The target is the ECF RNA polymerase sigma factor SigC; the sequence shown may be one domain of it.

Target sequence: MPLSTDDARALRWSVEEPEAFGALYRAHVGPVLRYLRGRLGADLAEDAAHEVFLRAFRQRDRYDERHGTALPWLYGIAAHVVADHRRHEQRQLKVLRKHSHSQPSSEDAGGAAHVLDPMLVRALERLSLEDRETLLLNVWGELSYEETAAALGVPVGTIRSRLARARSSVKAELAHDDHTTGGGDA

Starting minibinder: SRLDYLEWILSILEFLQSILEDILEESASSSDDDDDDDDDDLDKKIKRLLKQNRRALRYVEKKIKEAEAQ

Predicted structure:
């Protein structure tokens, strides 16, 4: 974590010196954009990242050092931005599901999505919105339980239960798929 | 764009890699203490999925490099 306690100082300094916020942006835009691209897909990720950093800039004097570094705080803002686009997130999961079942014929529309295992995409789709959000922050953001709790504004016990439930759900989906396969929905 | 689409798929694959690795690591810790029959089958499936996911990652990374070149 290259900007741990220095993030807090940079944020406080940026109240008096707005240009100092640029260093924070450059340090963290990559991870935030990657997270948003995963949640919202290709079309909205850049606009969503811009919104995250705009909100962060507007709130820079209210940064809570309990996040440790700025990244958990930025992920918290990102989660709120994603919530504003909930229907779009749901559409992107449906797109992934459809394309993961596509055969790699000569069309470009199915592109690289056919490399996604349909069972894994289905497991993600079946998670509750809260459990998926928590899992994505913890796993993708590499946030501790406490950092994830701070990002989402919930007790750490809630994070622990959500993560347990999310992993249990993924395990259950993986355990059941092959016993009914062979195109056997017919 | 095509590059944005490929980056999206790459992000999903990286996430799936992390989840599968976490689940496998959890299973290895638990199976030393518990009944192993169902866990062995799940572990084998997870290992197979990890291999597939790694191949998918390499494929998408190659496609990204090709798209960036031209």
């Amino acid at each position: 974590m290259p900007l741990s306690t220095d993030d807090a100082r940079a944020l406080r300094w940026s109240v008096e010196e707005p240009e100092a916020f640029g260093a924070l942006y450059r340090a963290h835009v990559g991870p935030v954009l990657r997270y948003l691209r995963g949640r919202l897909g290709a079309d909205l990720a850049e606009d969503a990242a811009h919104e995250v950093f705009l909100r962060a800039f507007r709130q820079r004097d209210r940064y809570d050092e309990r996040h440790g570094t700025a990244l958990p705080w930025l992920y918290g803002i990102a989660a709120h931005v994603v919530a504003d686009h909930r229907r779009h997130e749901q559409r992107q999961l449906k797109v992934l599901r459809k394309h993961s079942h596509s055969q790699p014929s000569s069309e470009d529309a199915g592109g690289a999505a056919h490399v996604l295992d349909p069972m894994l995409v289905r497991a993600l789709e079946r998670l509750s919105l809260e459990d998926r959000e928590t899992l994505l922050l913890n796993v993708w953001g590499e946030l501790s339980y406490e950092e994830t709790a701070a990002a989402l504004g919930v007790p750490v016990g809630t994070i622990r239960s959500r993560l347990a439930r999310a992993r249990s759900s993924v395990k259950a989906e993986l355990a059941h798929d092959d016993h009914t396969t062979g195109g056997g929905d017919a | 764009s095509r590059l944005d689409y490929l980056e999206w798929i790459l992000s999903i694959l990286e996430f799936l890699q992390s989840i599968l690795e976490d689940i496998l690591e959890e299973s290895a810790s638990s199976s030393d203490d518990d009944d192993d029959d169902d866990d062995d089958d799940l572990d084998k499936k997870i290992k197979r999925l990890l291999k597939q996911n790694r191949r998918a990652l390499r494929y998408v990374e190659k496609k990204i490099k090709e798209a960036e070149a031209q």

Every structure and every outcome described here was computed, and none was measured at the bench.

## Variant 1: S11M

The first substitution replaced S11, in the binder's first helix, with methionine, and predicted affinity was higher. S11 had touched only the target's W140. M11 still packed against W140, reached the target's R34 and G38 as well, and its backbone formed a hydrogen bond with W140. The likely reason is size: methionine is longer and more hydrophobic than serine, so it can cover more of this surface. S11M was carried forward into the working design.

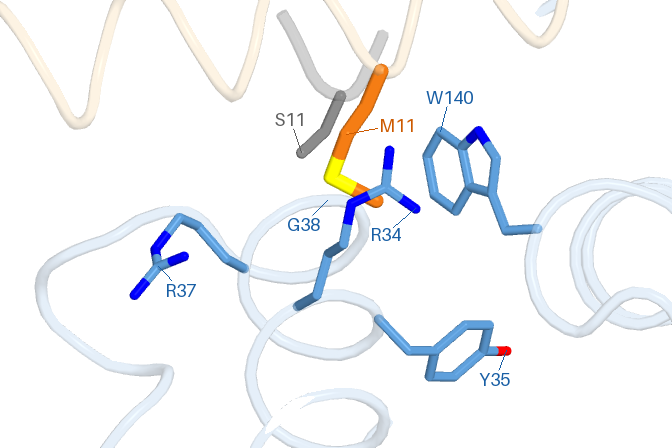
S11M in close-up, with the old side chain in gray, the new one in orange and target residues R34, Y35, R37, G38 and W140 in blue. These views use one predicted model apiece and draw its polar contacts as dashes; the text follows the consensus of the predictions, so the two can differ.

## Variant 2: E14K/L16I

Two substitutions in helix 1 were made together, E14K and L16I, and predicted affinity was lower than for the working design. E14 had formed a salt bridge with the target's R34; K14 lost it and came only loosely near V139. Residue 16 kept its packing on the target's L120 as isoleucine. Elsewhere, the M11 backbone hydrogen bond to W140 disappeared, while new salt bridges joined binder R2 to target D108 and binder E26 to target K171. A lysine facing R34 puts two positive charges near each other, which may have contributed, but this pair cannot say which substitution mattered. The working design was unchanged.

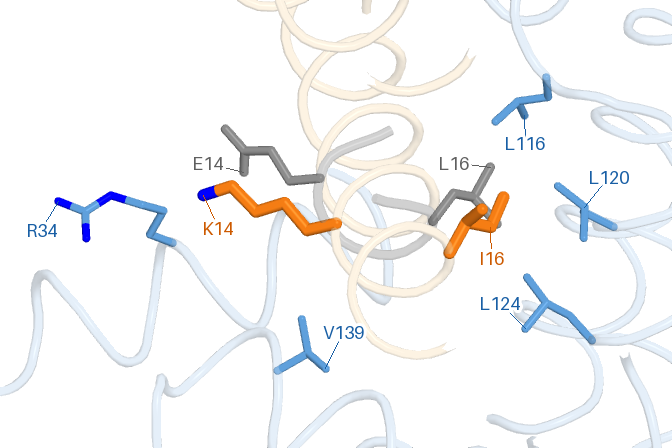
L16I and E14K in close-up, with target residues R34, L116, L120, L124 and V139.

## Variant 3: S1D/W8H

Here S1D, at the binder's first residue, was combined with W8H in helix 1. Predicted affinity was much lower. Position 1 had no steady contact with the target before or after. W8 had packed on the target's G38, Q92 and L96, with a side-chain hydrogen bond to the backbone of G38. H8 kept that hydrogen bond and the packing on G38 and L96, but lost Q92. Histidine is smaller and more polar than tryptophan, so it probably fills this partly hydrophobic site less well, although S1D was not tested separately. Neither substitution was kept.

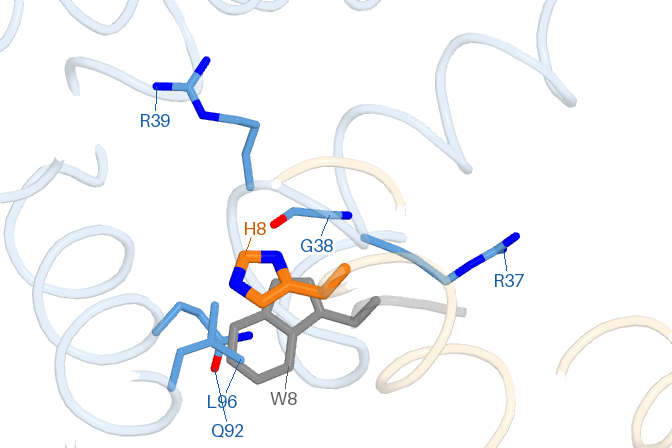
W8H in close-up, with target residues R37, G38, R39, Q92 and L96.

## Variant 4: R2A/W8Y

This variant paired R2A, near the start of helix 1, with another replacement for the same tryptophan, W8Y. Again predicted affinity was lower, though the drop was not as large as with W8H and its partner. Y8 still packed on the target's G38, Q92 and L96, but the hydrogen bond to the G38 backbone was gone. R2 had only brushed the target's G110, and A2 made no steady contact. Binder D4 gained a salt bridge with target R37, while M11 lost its packing on R34 and its backbone hydrogen bond to W140. Tyrosine keeps an aromatic ring but is smaller than tryptophan, which may explain part of the loss. W8 and R2 both stayed in the working design.

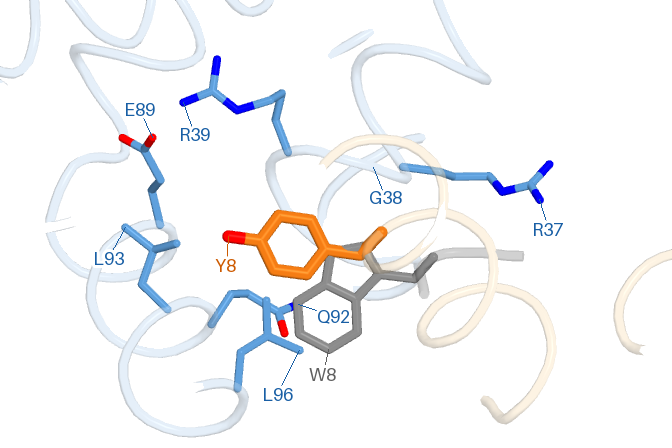
W8Y in close-up, with target residues R37, G38, R39, E89, Q92, L93 and L96.

## Variant 5: E14D/F15H

Neighboring residues in helix 1 changed together, as E14D and F15H, and predicted affinity fell a long way. F15 had packed on the target's L124, L135, L136, V139 and W140; H15 held on to only L135 and L136. D14 kept the negative charge of E14 but not its salt bridge with the target's R34, perhaps because aspartate's side chain is shorter. A polar histidine is also a plausible mismatch for a hydrophobic patch. The two effects cannot be separated here, and the working design stood.

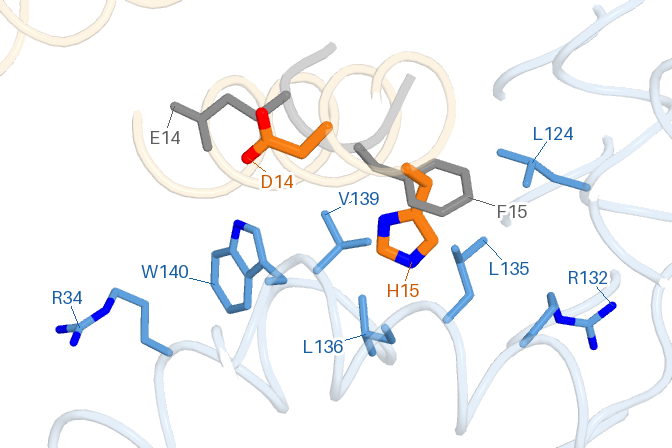
F15H and E14D in close-up, with target residues R34, L124, R132, L135, L136, V139 and W140.

## Variant 6: E7L

E7L, near the start of helix 1, was tested by itself, and it gave lower predicted affinity. E7 had formed a salt bridge with the target's R37, and L7 made only slight contact there. The change was also felt further along the helix: M11 shifted from R34 to R39 and lost its backbone hydrogen bond to W140. An uncharged leucine cannot pair with arginine, and this is the simplest explanation for the loss. E7 remained.

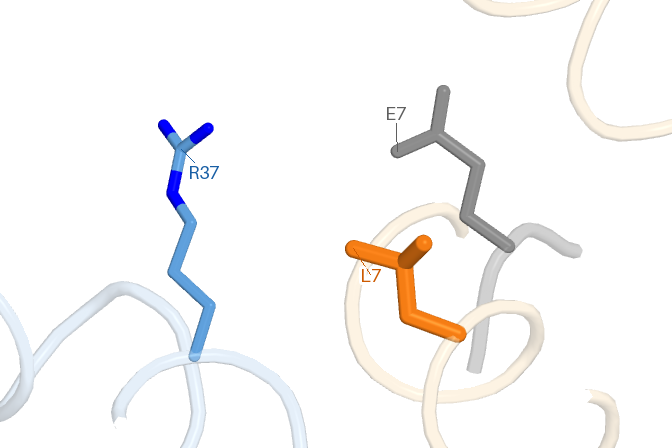
E7L in close-up, with target residue R37.

## Variant 7: L16I

L16I, seen earlier alongside E14K, was now made alone. Predicted affinity was about the same as for the working design. Both side chains packed on the target's L120. Binder D4 gained a salt bridge with target R37, while F15 lost V139 and L49, in helix 2, lost L174. Leucine and isoleucine are equally large and equally hydrophobic, so a near-neutral result is reasonable. L16 was retained.

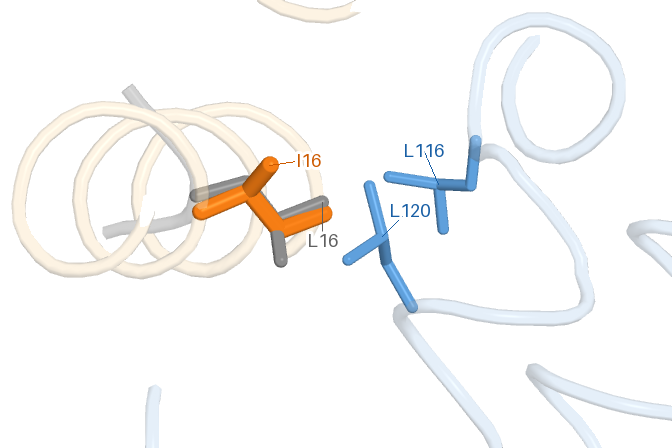
L16I in close-up, with target residues L116 and L120.

## Variant 8: R2K/I23L

This variant joined R2K, near the start of helix 1, to I23L, near its far end. Predicted affinity was lower. I23 had packed on the target's V170 and K171; L23 kept both and added R167. K2 lost the faint touch that R2 had made with G110. The contacts do not explain the decline, since position 23 appeared to gain and position 2 had little to lose. Neither change was carried forward.

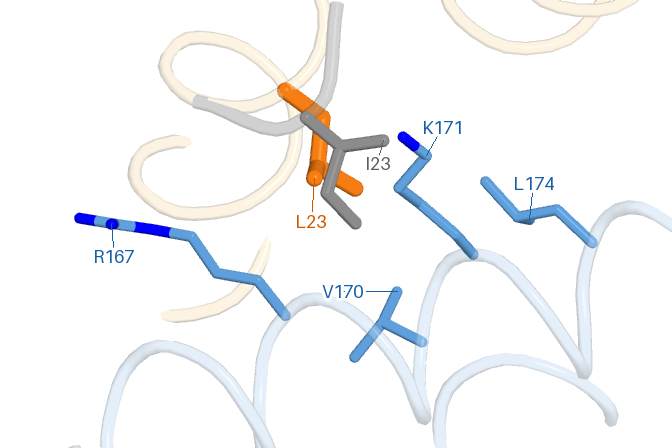
I23L in close-up, with target residues R167, V170, K171 and L174.

## Variant 9: D4Y

At D4, near the start of helix 1, tyrosine replaced aspartate, and predicted affinity was much lower. D4 had packed on the target's A42. Y4 still did so and added G41, so the local contacts do not account for so large a fall. Elsewhere, binder L42 lost its packing on target K171, while E26 gained a salt bridge with that same residue. One possibility is that a bulky aromatic side chain is poorly accommodated here. D4 was kept.

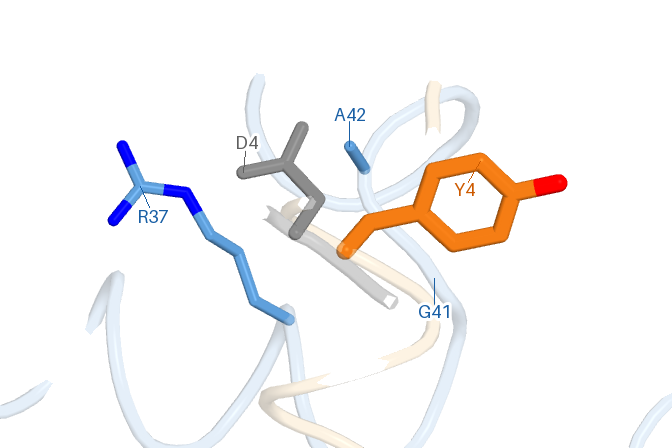
D4Y in close-up, with target residues R37, G41 and A42.

## Variant 10: E14K

E14K was next made without L16I, and predicted affinity was again lower. K14 gave up the salt bridge with the target's R34 and packed on W140 instead. E7 lost its salt bridge with R37, and M11 lost both its packing on R34 and its backbone hydrogen bond to W140. Replacing a negative charge with a positive one near R34 is a likely cause. Because L16I alone had been nearly neutral, E14K probably accounts for most of the earlier pair's decline. The working design kept E14.

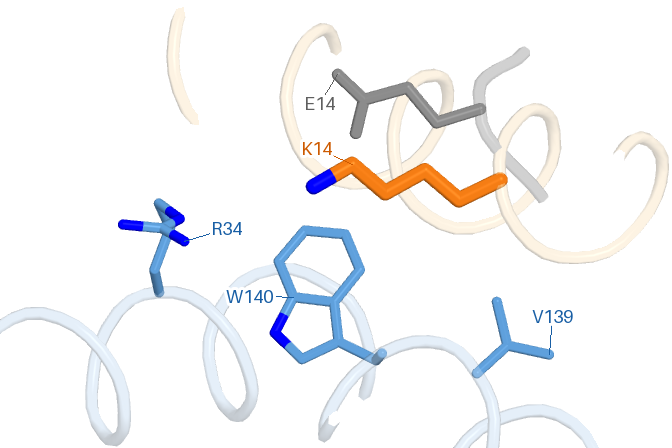
E14K in close-up, with target residues R34, V139 and W140.

## Variant 11: L16V

Position 16 was tried once more, this time as L16V, and predicted affinity was much lower. V16 still packed on the target's L120, but nearby packing loosened: I9 lost L116 and L13 lost V115. Y59, in helix 2, moved from V115 to A112. Valine is smaller than either leucine or isoleucine, so it may leave this hydrophobic site underfilled, which would fit all the results at this position. L16 stayed in place.

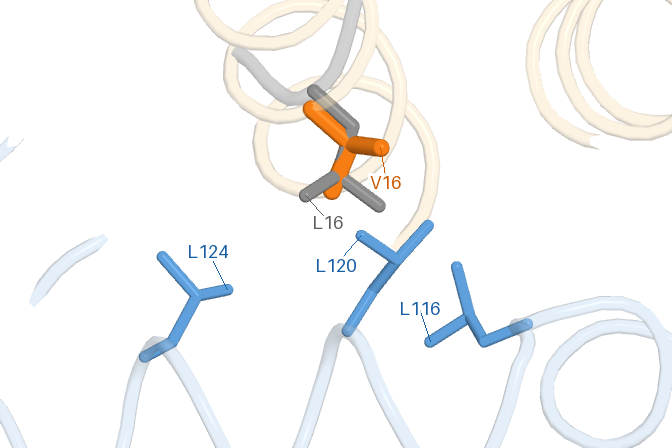
L16V in close-up, with target residues L116, L120 and L124.

## Variant 12: E7L/F15A

E7L returned, now together with F15A, and predicted affinity was much higher. L7 packed on the target's R34, in place of E7's salt bridge with R37. A15 touched only L135, having given up F15's packing on L124, L136, V139 and W140. D4 gained a salt bridge with R37 and packing on R37 and G41, while M11 lost R34 and its backbone hydrogen bond to W140.

The contacts alone would not have forecast such a large gain. E7L had lowered predicted affinity by itself, so the improvement depends on F15A or on the combination; F15A was not tested alone. A small side chain may relieve crowding at position 15. Both substitutions joined S11M in the working design.

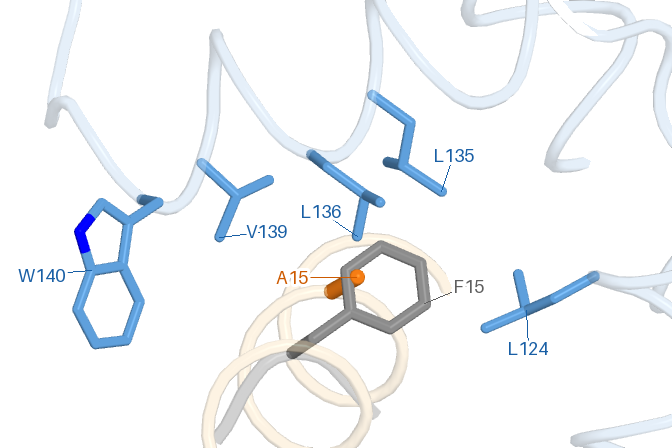
F15A in close-up, with target residues L124, L135, L136, V139 and W140.

## Variant 13: D4L

D4L was tested in the new working design, and predicted affinity was lower. D4 now had a salt bridge with the target's R37, a side-chain hydrogen bond to the backbone of A42, and packing on R37, G41 and A42. L4 kept only the packing on R37 and A42. Binder Y5 also lost its hydrogen bond to target H99. Leucine's side chain can form neither a salt bridge nor a hydrogen bond, which probably explains the loss. D4 was retained.

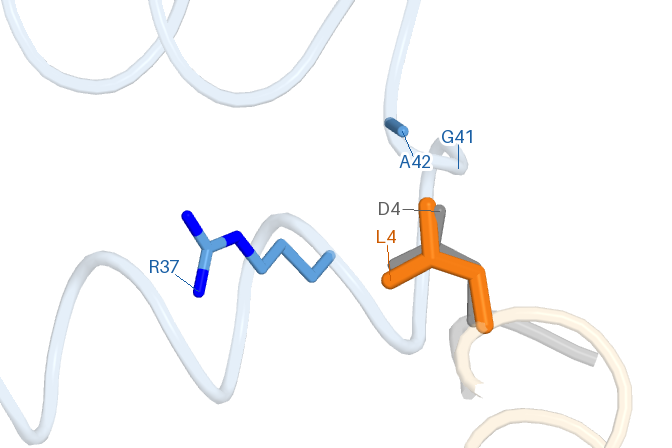
D4L in close-up, with target residues R37, G41 and A42.

## Variant 14: I12F/I19V

Two isoleucines of helix 1 were replaced together, as I12F and I19V. Predicted affinity was lower. F12 kept its packing on the target's L124 but lost L116, while V19 preserved I19's contacts with L135, A166, R167 and V170. W8 also lost L136, and Y5 lost L96. Phenylalanine's larger, flat ring may suit the site around residue 12 less well, but the pair does not show which substitution was responsible. Both isoleucines stayed.

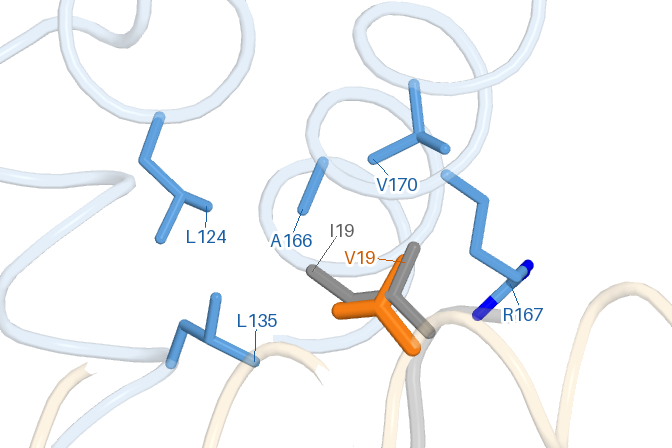
I19V in close-up, with target residues L124, L135, A166, R167 and V170.

## Variant 15: L42M/A56G

Attention moved to helix 2 with L42M and A56G, and predicted affinity was essentially unchanged. M42 packed on the target's L174, which L42 had barely reached. G56 lost most of A56's contact with V115, as expected when a methyl group is removed. These small local changes may have offset each other, or neither may matter much. The working design was left as it was.

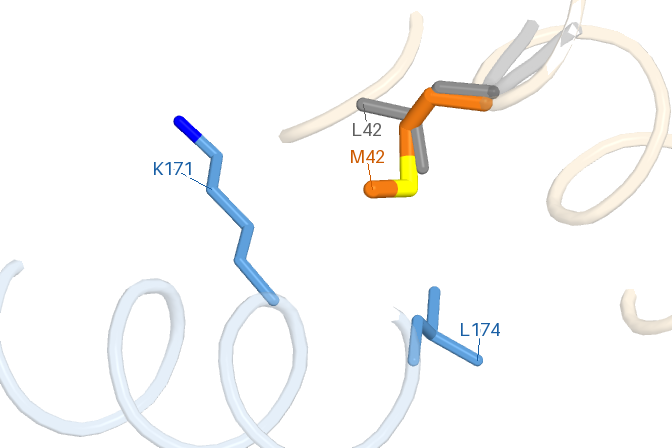
L42M in close-up, with target residues K171 and L174.

## Variant 16: A15Y

A15Y restored an aromatic side chain at position 15, and predicted affinity was much lower. Y15 packed on the target's L124, L135 and L136, where A15 had touched only L135. At the same time D4 lost its packing on R37, W8 lost L136, and the salt bridge between binder E68 and target R34 disappeared. The added bulk may have disturbed these other contacts. A15 was kept.

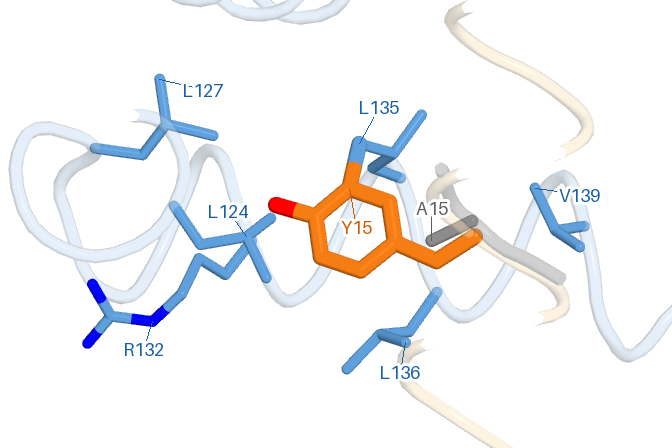
A15Y in close-up, with target residues L124, L127, R132, L135, L136 and V139.

## Variant 17: D4S/Q52K

The last variant combined D4S, in helix 1, with Q52K, in helix 2. Predicted affinity was about the same. S4 lost the packing and salt bridge with the target's R37, but kept its packing on G41 and A42 and its side-chain hydrogen bond to the backbone of A42. Residue 52 lay at the edge of contact with D117 either way. Serine is small and polar, which may be enough for this site. Neither substitution was adopted.

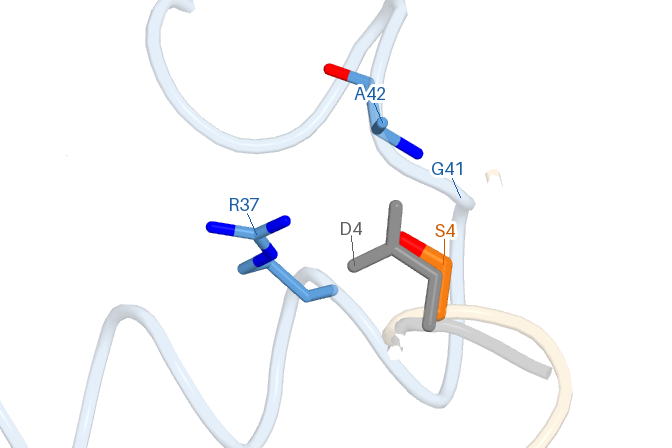
D4S in close-up, with target residues R37, G41 and A42.

The overall best was therefore the E7L/F15A variant, which also carries S11M. Its predicted affinity was much higher than that of the starting design.

Final sequence: SRLDYLLWILMILEALQSILEDILEESASSSDDDDDDDDDDLDKKIKRLLKQNRRALRYVEKKIKEAEAQ

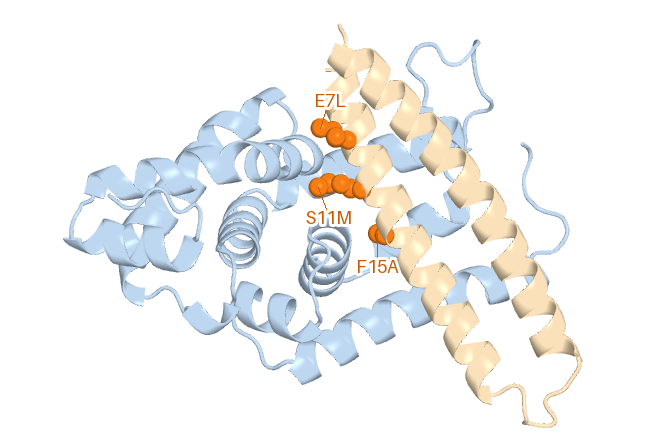
The whole final complex, with the target in pale blue, the binder in pale orange, and the side chains that differ from the start as orange spheres.

## What this target wants from a binder

The predictions favor a first helix that lays a mostly hydrophobic face across the target, with helix 2 in support. Near the start of that helix, W8 is worth keeping: it packs among G38, R39, Q92 and L96, and histidine and tyrosine both came with lower predicted affinity, though each had a partner substitution. Methionine suits position 11, beside G38 and W140. Position 16, against L120, favors leucine or isoleucine over the smaller valine.

Position 15 favors alanine. Tyrosine there was much worse by itself, and the gain on replacing phenylalanine came together with E7L. More contact was not better at this site. Leucine at position 7 should be judged in that context, since it was unfavorable while F15 was present.

Position 4 favors a small polar side chain that can hydrogen-bond to the backbone of A42. Aspartate also pairs with R37, but serine did about as well alongside Q52K, whereas leucine and tyrosine did not. At position 14, near R34 and W140, lysine is best avoided; glutamate is the safer choice.

I12, I19 and I23 are reasonable to keep, although their replacements were tested only in pairs. Acidic D22 and E26 face the target's R167 and K171, and K45 faces D178. These charge pairings look sensible but were never tested by substitution. In helix 2, positions 42 and 56 appear tolerant of modest changes.